The site on this HEAT repeat protein from Sphaerimonospora posed a mixed chemical problem. Its mostly helical surface set leucine, isoleucine and methionine side chains beside a run of glutamates and aspartates. A binder had to cover the hydrocarbon without stranding carboxylates, which are costly to take out of water unless they find polar partners.

Target sequence: MAIQKGIGLVAELAEHAGEVNIRGSCIELLGDAGEAEEVIRRFSIRLASENDPSVRADLAAAMAAAAIRVEESAERTAELCADLLADESAAVRFRVARVLLRARPTGVDLEHAESVLDTAYSEVRRTGGFRDEYA

The starting binder was a 118-residue nanobody: QVQLVESGGGLVRPGGSLRLSCAASGSISIIFGAGWYRQAPGKQRELVARISSSGGTKYADSVKGRFTISRDNAKNAVYLQMNSLKPEDTAVYYCNALDLDSGFNLYWGQGTQVTVSS

This is the structural model for those sequences.
Amino acid sequence: MAIQKGIGLVAELAEHAGEVNIRGSCIELLGDAGEAEEVIRRFSIRLASENDPSVRADLAAAMAAAAIRVEESAERTAELCADLLADESAAVRFRVARVLLRARPTGVDLEHAESVLDTAYSEVRRTGGFRDEYA
Amino acid sequence: QVQLVESGGGLVRPGGSLRLSCAASGSISIIFGAGWYRQAPGKQRELVARISSSGGTKYADSVKGRFTISRDNAKNAVYLQMNSLKPEDTAVYYCNALDLDSGFNLYWGQGTQVTVSS
Repeated sequence: MAIQKGIGLVAELAEHAGEVNIRGSCIELLGDAGEAEEVIRRFSIRLASENDPSVRADLAAAMAAAAIRVEESAERTAELCADLLADESAAVRFRVARVLLRARPTGVDLEHAESVLDTAYSEVRRTGGFRDEYA
Repeated sequence: QVQLVESGGGLVRPGGSLRLSCAASGSISIIFGAGWYRQAPGKQRELVARISSSGGTKYADSVKGRFTISRDNAKNAVYLQMNSLKPEDTAVYYCNALDLDSGFNLYWGQGTQVTVSS
């Protein structure tokens, strides 16, 4: 059906588009519209090979948001988000912490997420990774 | 059936060292991230160390500088090097791992006992 073709095209652009902004926008669309466990699987593979800090952060944020949507996933979501909050990239840590603090899912250590957000925000601003409107 | 298997626990004197290993049995790959937790009798399970898919690490304050988590992706294994052990480190140690390759899966091991005593 046309919706499945559109999702397939967005997934192709999310992976292969030449411009960073297009890849990031497609990642966001897949994160919101895609089947949650498929989003997590696909983006975990892509995260291993993505070098752009803002796209990596978009992938991780989409994974966290998708995990929150999975039924009966509180422990799994907490472990996934704890992994992403320990990412070496400040951009990843910042974006994931922000997702968690907005959604406030059960089982996640939100005090830790607050601490990570503050630390990662300072580091991201020094490196110019994100604009202030994303905060 | 896929399981995580811990090994390397035992009895050791204060100041001693142990190296815990966690390996997947069966066909799972420790693809994303892994951690070590511990639980002493009558206590809640607590995080000891975590290693993320990108190699980032986090440690409990009580073990910083003494414990080191590492991973060997070729062997599909995670390790915890524990140095300068203290009696308060006595607990059952559990590993866990996320496997995102075949779904959204979290696995736990059955635990290995570490006892630090004179």

Nothing was assayed; all structures and effects on binding were predicted by a model. Numbering runs sequentially along each chain and follows no antibody scheme. Each candidate was built on, and compared with, the best design so far, called the template.

If lysine in place of Ser52 and tyrosine in place of Leu100 were introduced into the binder, binding was predicted to weaken greatly. In the template, Ser52 of CDR2 lay against target Asp83 and Ala86, and Leu100 of CDR3 against Ile40 and Ser44. Either larger side chain may have crowded its site, but the candidate could not be placed reliably.

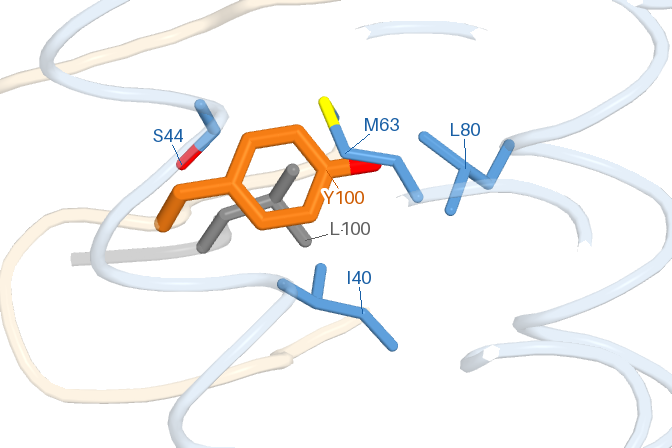
Tyrosine in place of Leu100 near target Ile40, Ser44, Met63 and Leu80, with the old side chain gray, the new one orange and target residues blue. Here and below, any dashes link polar atoms that lie close in one sampled model; only those that persist from model to model count as bonds in the text.

The predicted effect of threonine in place of Arg50 and methionine in place of Leu106 was strongly negative. Arg50 of CDR2 had formed a salt bridge with target Glu79, while Leu106 of CDR3 rested on Glu75, Arg76 and Glu79. No dependable pose emerged. Losing the charge pair was a plausible cause, though methionine may have contributed.

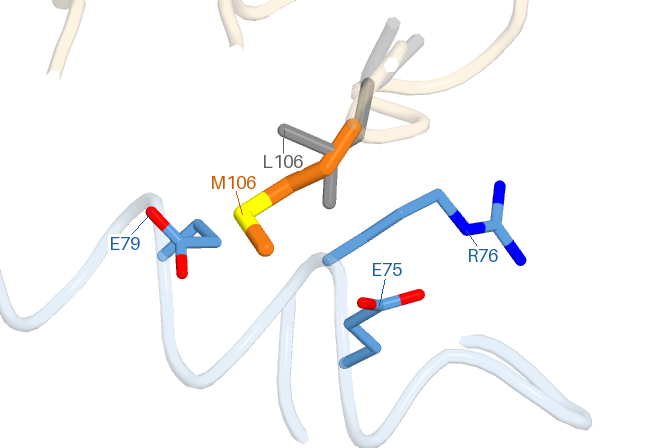
Methionine in place of Leu106, laid onto the template's pose beside target Glu75, Arg76 and Glu79.

Histidine in place of Ser53, with leucine in place of Asp101, was expected to improve binding. His53 kept serine's backbone hydrogen bond to target Asp83, added hydrogen bonds to Asp83 and Asp87, and lay against Leu47 and Leu84. A polar ring seemed well suited to this border between acids and hydrocarbon. In CDR3, Leu101 met target Ile45, where aspartate had only grazed Arg41. Their separate contributions were unknown, and both mutations entered the template.

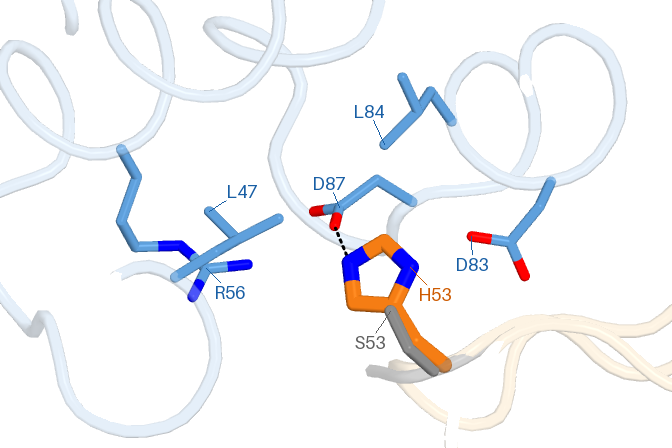
Histidine in place of Ser53 among target Leu47, Asp83, Leu84 and Asp87.

Incorporating threonine in place of Arg50, glycine in place of Ser52 and glutamate in place of Gly56 sharply reduced predicted affinity and left the pose uncertain. Threonine again removed the charge paired with target Glu79, and glycine gave up the side chain near Asp83 and Ala86. Glu56 also added negative charge near an acidic stretch, where repulsion was possible.

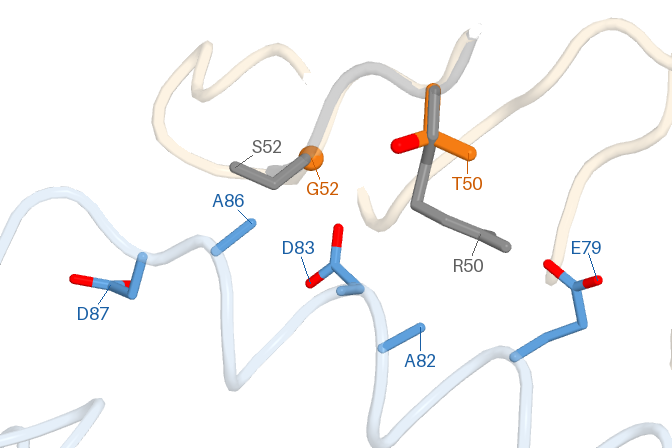
Glycine in place of Ser52 and threonine in place of Arg50, laid onto the template's pose near target Glu79, Asp83 and Ala86.

Glycine in place of Phe32, glutamine in place of Ser52 and leucine in place of Phe104 made predicted binding much weaker. Phe32 of CDR1 had covered target Ser44, Leu47 and Met63, and Phe104 of CDR3 had nestled among Glu37, Ile40, Ala67, Val70, Arg76 and Leu80. Removing both rings probably sacrificed much nonpolar contact, although no trustworthy pose was available to show it.

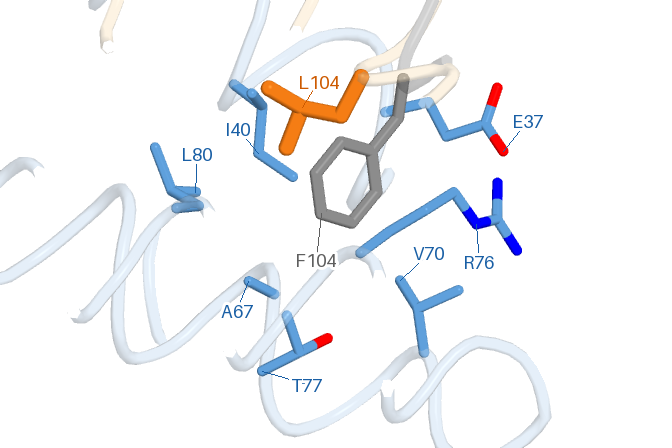
Leucine in place of Phe104, laid onto the template's pose among target Ile40, Ala67, Val70, Arg76 and Leu80.

With aspartate in place of Ser52, isoleucine in place of Leu100 and serine in place of Asn105, binding was predicted to weaken greatly. Aspartate put a like charge where serine had met target Asp83, and isoleucine changed the branching against Ile40 and Ser44. Asn105 had only brushed Arg76. With the placement unresolved, charge repulsion remained a conjecture.

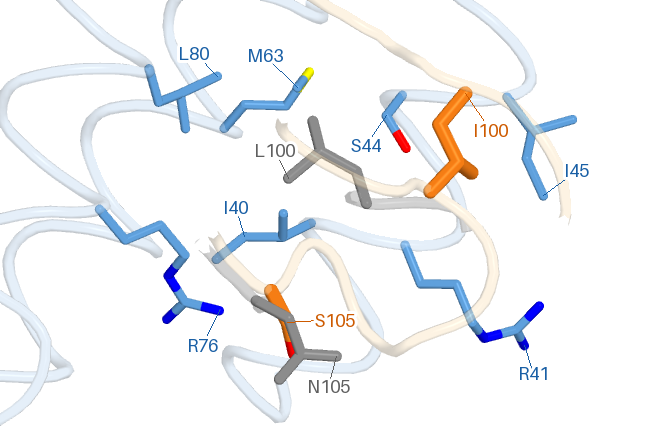
Isoleucine in place of Leu100 and serine in place of Asn105, near target Ile40, Ser44 and Arg76.

The predicted effect of asparagine in place of Ser102 was about neutral. Neither side chain made lasting contact from this CDR3 position, which probably explained the indifference. Binder Leu106 lost its contact with target Arg76, and the template was retained.

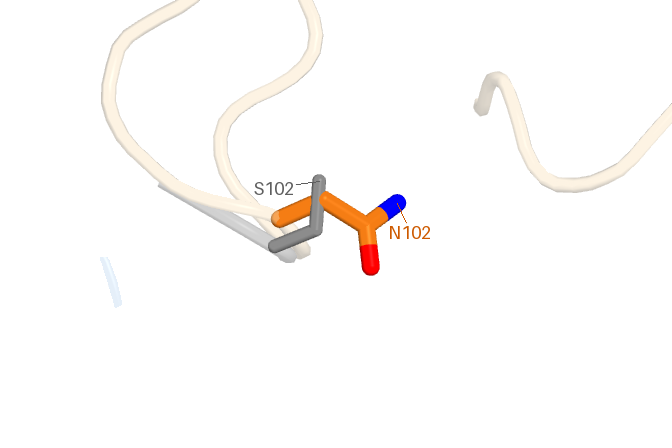
Asparagine in place of Ser102, with no target residue close enough to be drawn.

Histidine in place of Ile51, histidine in place of Ser54 and tryptophan in place of Phe104 were together expected to weaken binding. Position 51 stayed marginal to the interface. His54 traded serine's contacts with target Asp87 and Glu88 for Leu47 and Arg56, while binder His53 lost packing against Leu84 and Asp87. Trp104 kept most of phenylalanine's neighbors, exchanging Glu37 for Ser73. The disturbed CDR2 contacts may have mattered as much as the larger ring.

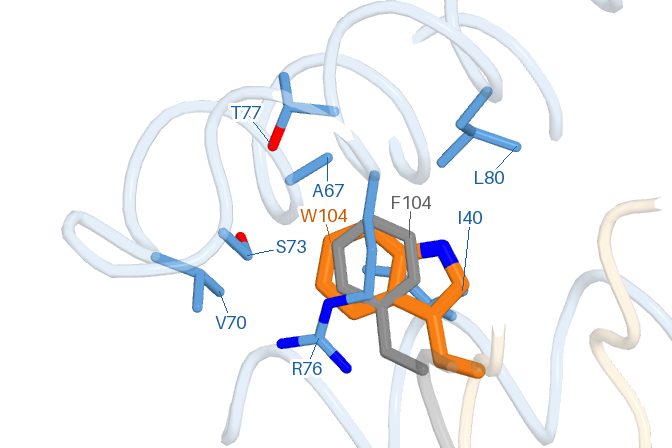
Tryptophan in place of Phe104 among target Ile40, Val70, Ser73, Arg76 and Leu80.

Incorporating histidine in place of Ser52, tryptophan in place of His53 and tyrosine in place of Leu101 reduced predicted affinity. His52 engaged target Asp83 and Asp87, and Tyr101 stayed on Ile45. Trp53, however, lay on Leu47 and Ala48 without histidine's hydrogen bonds, and binder Ser54 lost its bond to the Glu88 backbone. A new salt bridge from binder Arg50 to Asp83 apparently did not compensate.

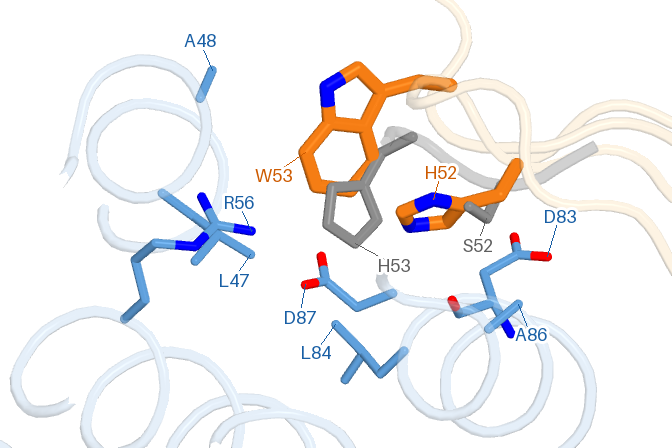
Tryptophan in place of His53 and histidine in place of Ser52, near target Leu47, Ala48, Asp83 and Asp87.

Glutamine in place of Gly33, with tyrosine in place of Phe104, made predicted binding much weaker. Gln33 of CDR1 added hydrogen bonds to target Glu79 and Asp83, and Tyr104 added others to Arg76 and Thr77. Meanwhile, binder Phe32 lost contact with Leu47, Arg50 with Ala82, and Ser52 with Asp83. The extra bulk may have pushed these neighbors away.

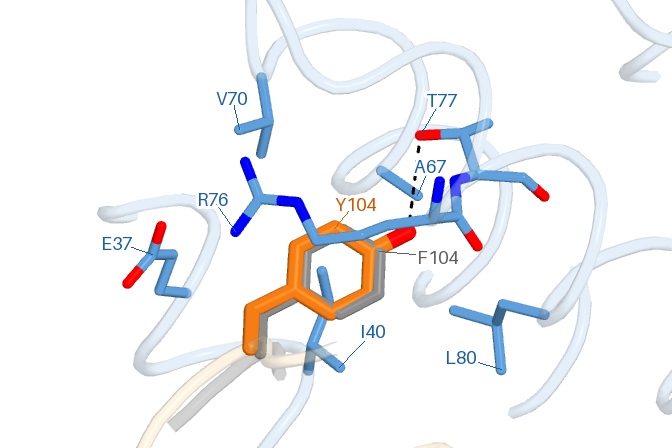
Tyrosine in place of Phe104 among target Glu37, Ile40, Arg76, Thr77 and Leu80.

When tyrosine in place of Phe104 was introduced alone, binding was predicted to weaken. It gained hydrogen bonds to the backbone of target Arg76 and Thr77 but lost packing on Ala67 and Val70. Burying a hydroxyl in this largely nonpolar pocket probably cost more than the bonds repaid. The milder decline suggested that Gln33 had added harm in the previous candidate.

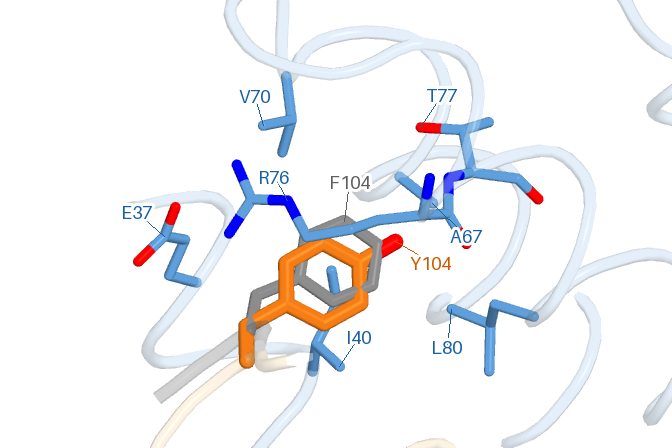
Tyrosine in place of Phe104 beside target Ala67, Val70, Arg76 and Thr77.

The predicted effect of tyrosine in place of Phe32, serine in place of His53 and tyrosine in place of Phe104 was strongly negative. Tyr32 kept target Ser44 but lost Leu47 and Met63, and Ser53 retained only the backbone bond to Asp83. Tyr104 again bonded to Thr77 and missed Ala67. The loss exceeded that of Tyr104 alone, implicating one or both of the other mutations.

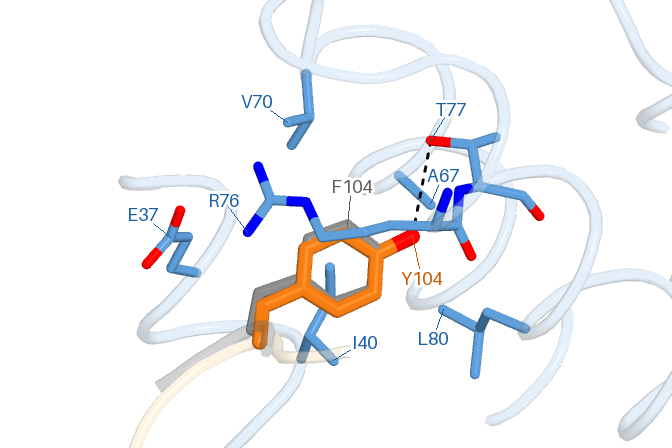
Tyrosine in place of Phe104 within reach of target Ile40, Val70, Thr77 and Leu80.

Tyrosine in place of Arg50, arginine in place of Lys58 and isoleucine in place of Leu106 were expected to weaken binding severely. No credible pose was found. Lys58 of CDR2 had only skimmed target His112, so the likelier causes lay around Glu79, where tyrosine could not replace the salt bridge and isoleucine might fit differently from leucine.

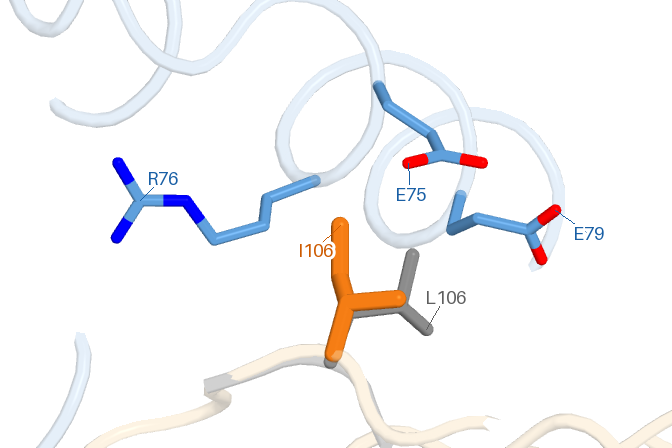
Isoleucine in place of Leu106, laid onto the template's pose beside target Glu75, Arg76 and Glu79.

Incorporating threonine in place of Leu101 boosted predicted affinity, and this candidate became the template. Leucine had rested on target Ile45, whereas threonine only grazed Arg41 and Ile45, and binder Ser54 lost packing on Glu88. These contacts did not explain the gain. A small, uncharged polar residue may simply have suited this edge of the interface.

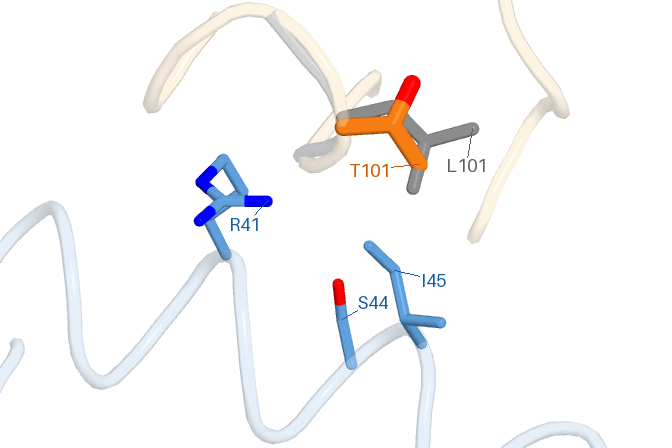
Threonine in place of Leu101 near target Arg41, Ser44 and Ile45.

Threonine in place of Ser54, phenylalanine in place of Leu98 and lysine in place of Phe104 made predicted binding much weaker, with no well-defined pose. Ser54 had hydrogen-bonded to target Asp87 and Glu88, and Leu98 of CDR3 had fitted against Glu79 and Leu80. Putting a charge into Phe104's greasy pocket, beside target Arg76, was a likely cause, though it was not isolated.

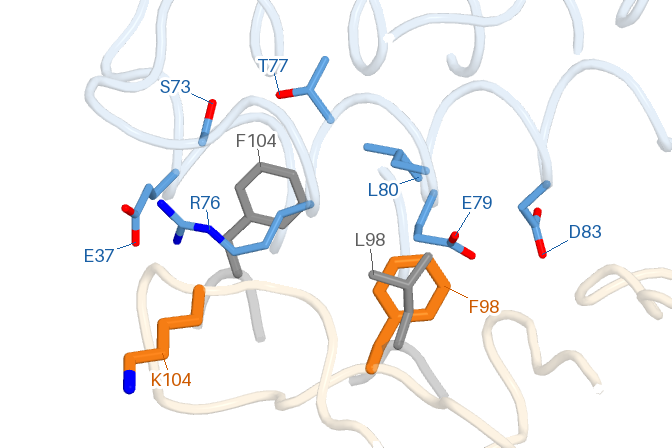
Lysine in place of Phe104 and phenylalanine in place of Leu98, laid onto the template's pose near target Arg76, Glu79 and Leu80.

If asparagine in place of Ile51 and glutamate in place of Lys58 were introduced, binding was predicted to stay about the same. Position 51 still only grazed target Asp83, and Glu58 lightly touched Ala86 and His112, where lysine had leaned on His112. Binder Gly33 and Ser52 gained hydrogen bonds to Asp83, perhaps offsetting Phe32's lost contacts with Leu80, Asp83 and Leu84. Neither mutation was kept.

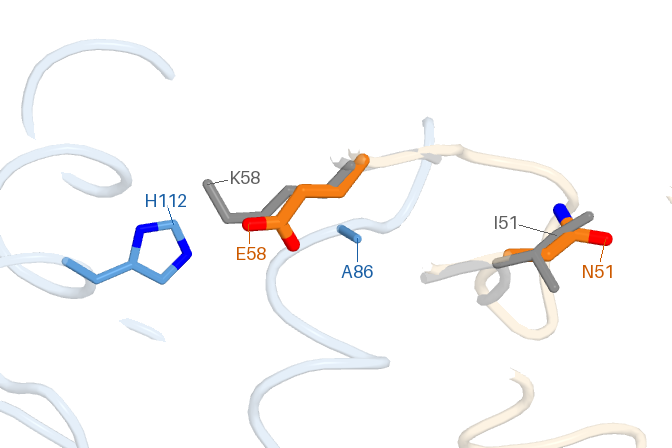
Glutamate in place of Lys58 and asparagine in place of Ile51, with target Ala86 and His112.

The predicted effect of lysine in place of Ile30, asparagine in place of Ile51 and isoleucine in place of Gly56 was positive. Ile56 of CDR2 packed against target Ala86 and Glu88, which glycine had scarcely reached. Binder Ser52 gained a hydrogen bond to the Ala86 backbone, although Ser54 lost its bond to Asp87 and Lys58 left His112. Lys30 of CDR1 only brushed Ala48, and Asn51 remained marginal. The added packing offered a plausible but untested explanation, and all three mutations were carried forward.

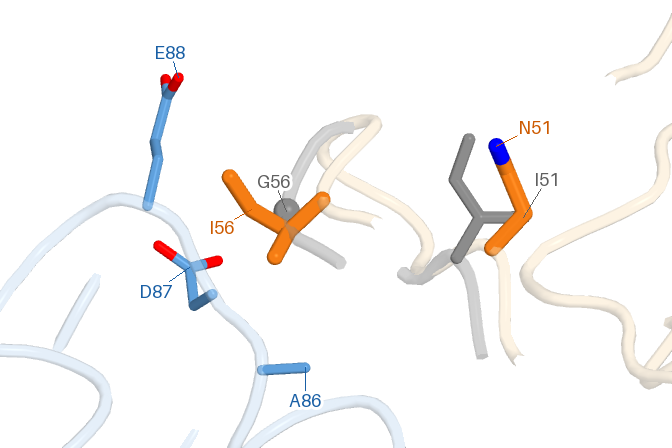
Isoleucine in place of Gly56 and asparagine in place of Ile51, with target Ala86, Asp87 and Glu88.

Glutamine in place of Leu100 was expected to weaken binding. It hydrogen-bonded to target Ser44 but gave up leucine's contact with Ile40, and binder Phe32 lost Ser44 and Met63. Binder Arg50 gained a salt bridge to Asp83, yet the polar gains apparently failed to repay the lost hydrophobic packing.

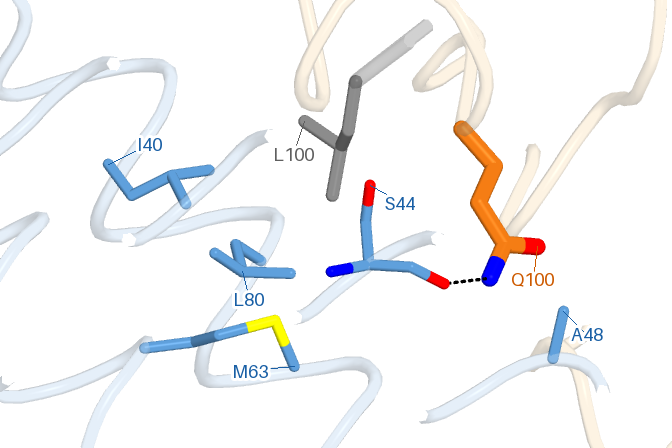
Glutamine in place of Leu100 near target Ile40, Ser44, Met63 and Leu80.

The best design carried Lys30, Asn51, His53, Ile56 and Thr101. It was predicted to bind far better than the starting nanobody, with a confidently modelled interface.

Final sequence: QVQLVESGGGLVRPGGSLRLSCAASGSISKIFGAGWYRQAPGKQRELVARNSHSGITKYADSVKGRFTISRDNAKNAVYLQMNSLKPEDTAVYYCNALDLTSGFNLYWGQGTQVTVSS

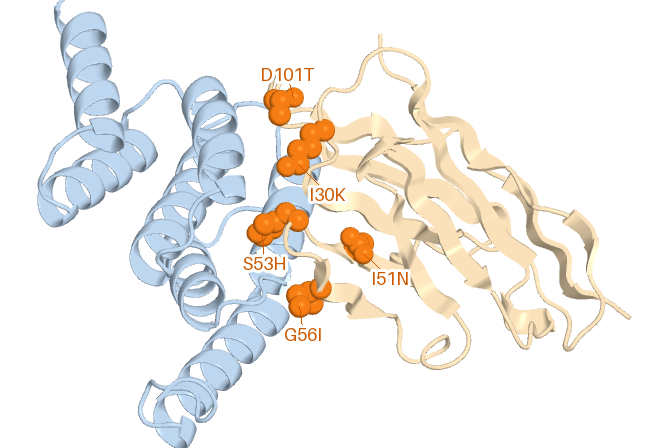
The whole final complex, with the target pale blue, the binder pale orange and side chains that differ from the start as orange spheres.

The predictions favored nonpolar side chains over the target's hydrocarbon: binder Phe32 on Leu47, Met63, Leu80 and Leu84, Leu100 on Ile40, and Phe104 in the pocket lined by Ala67, Val70 and Leu80. Along the acidic stretch, the best design paired binder Arg50, Tyr37 and Asn96 with target Glu79, flanked by Leu98 and Leu106, and bonded Trp108 to Glu75. It set His53 between Asp83 and Asp87, kept small serines at 52 and 54, and covered Ala86 and Glu88 with Ile56. At the rim, position 101 did better with threonine than leucine.

The clearest changes to avoid were a hydroxyl on the ring at binder position 104 and a polar amide at 100, since each lowered predicted binding alone despite new hydrogen bonds. Replacing Phe32, Arg50, Ser52 or His53 also always accompanied a predicted loss, though only in combination with other mutations.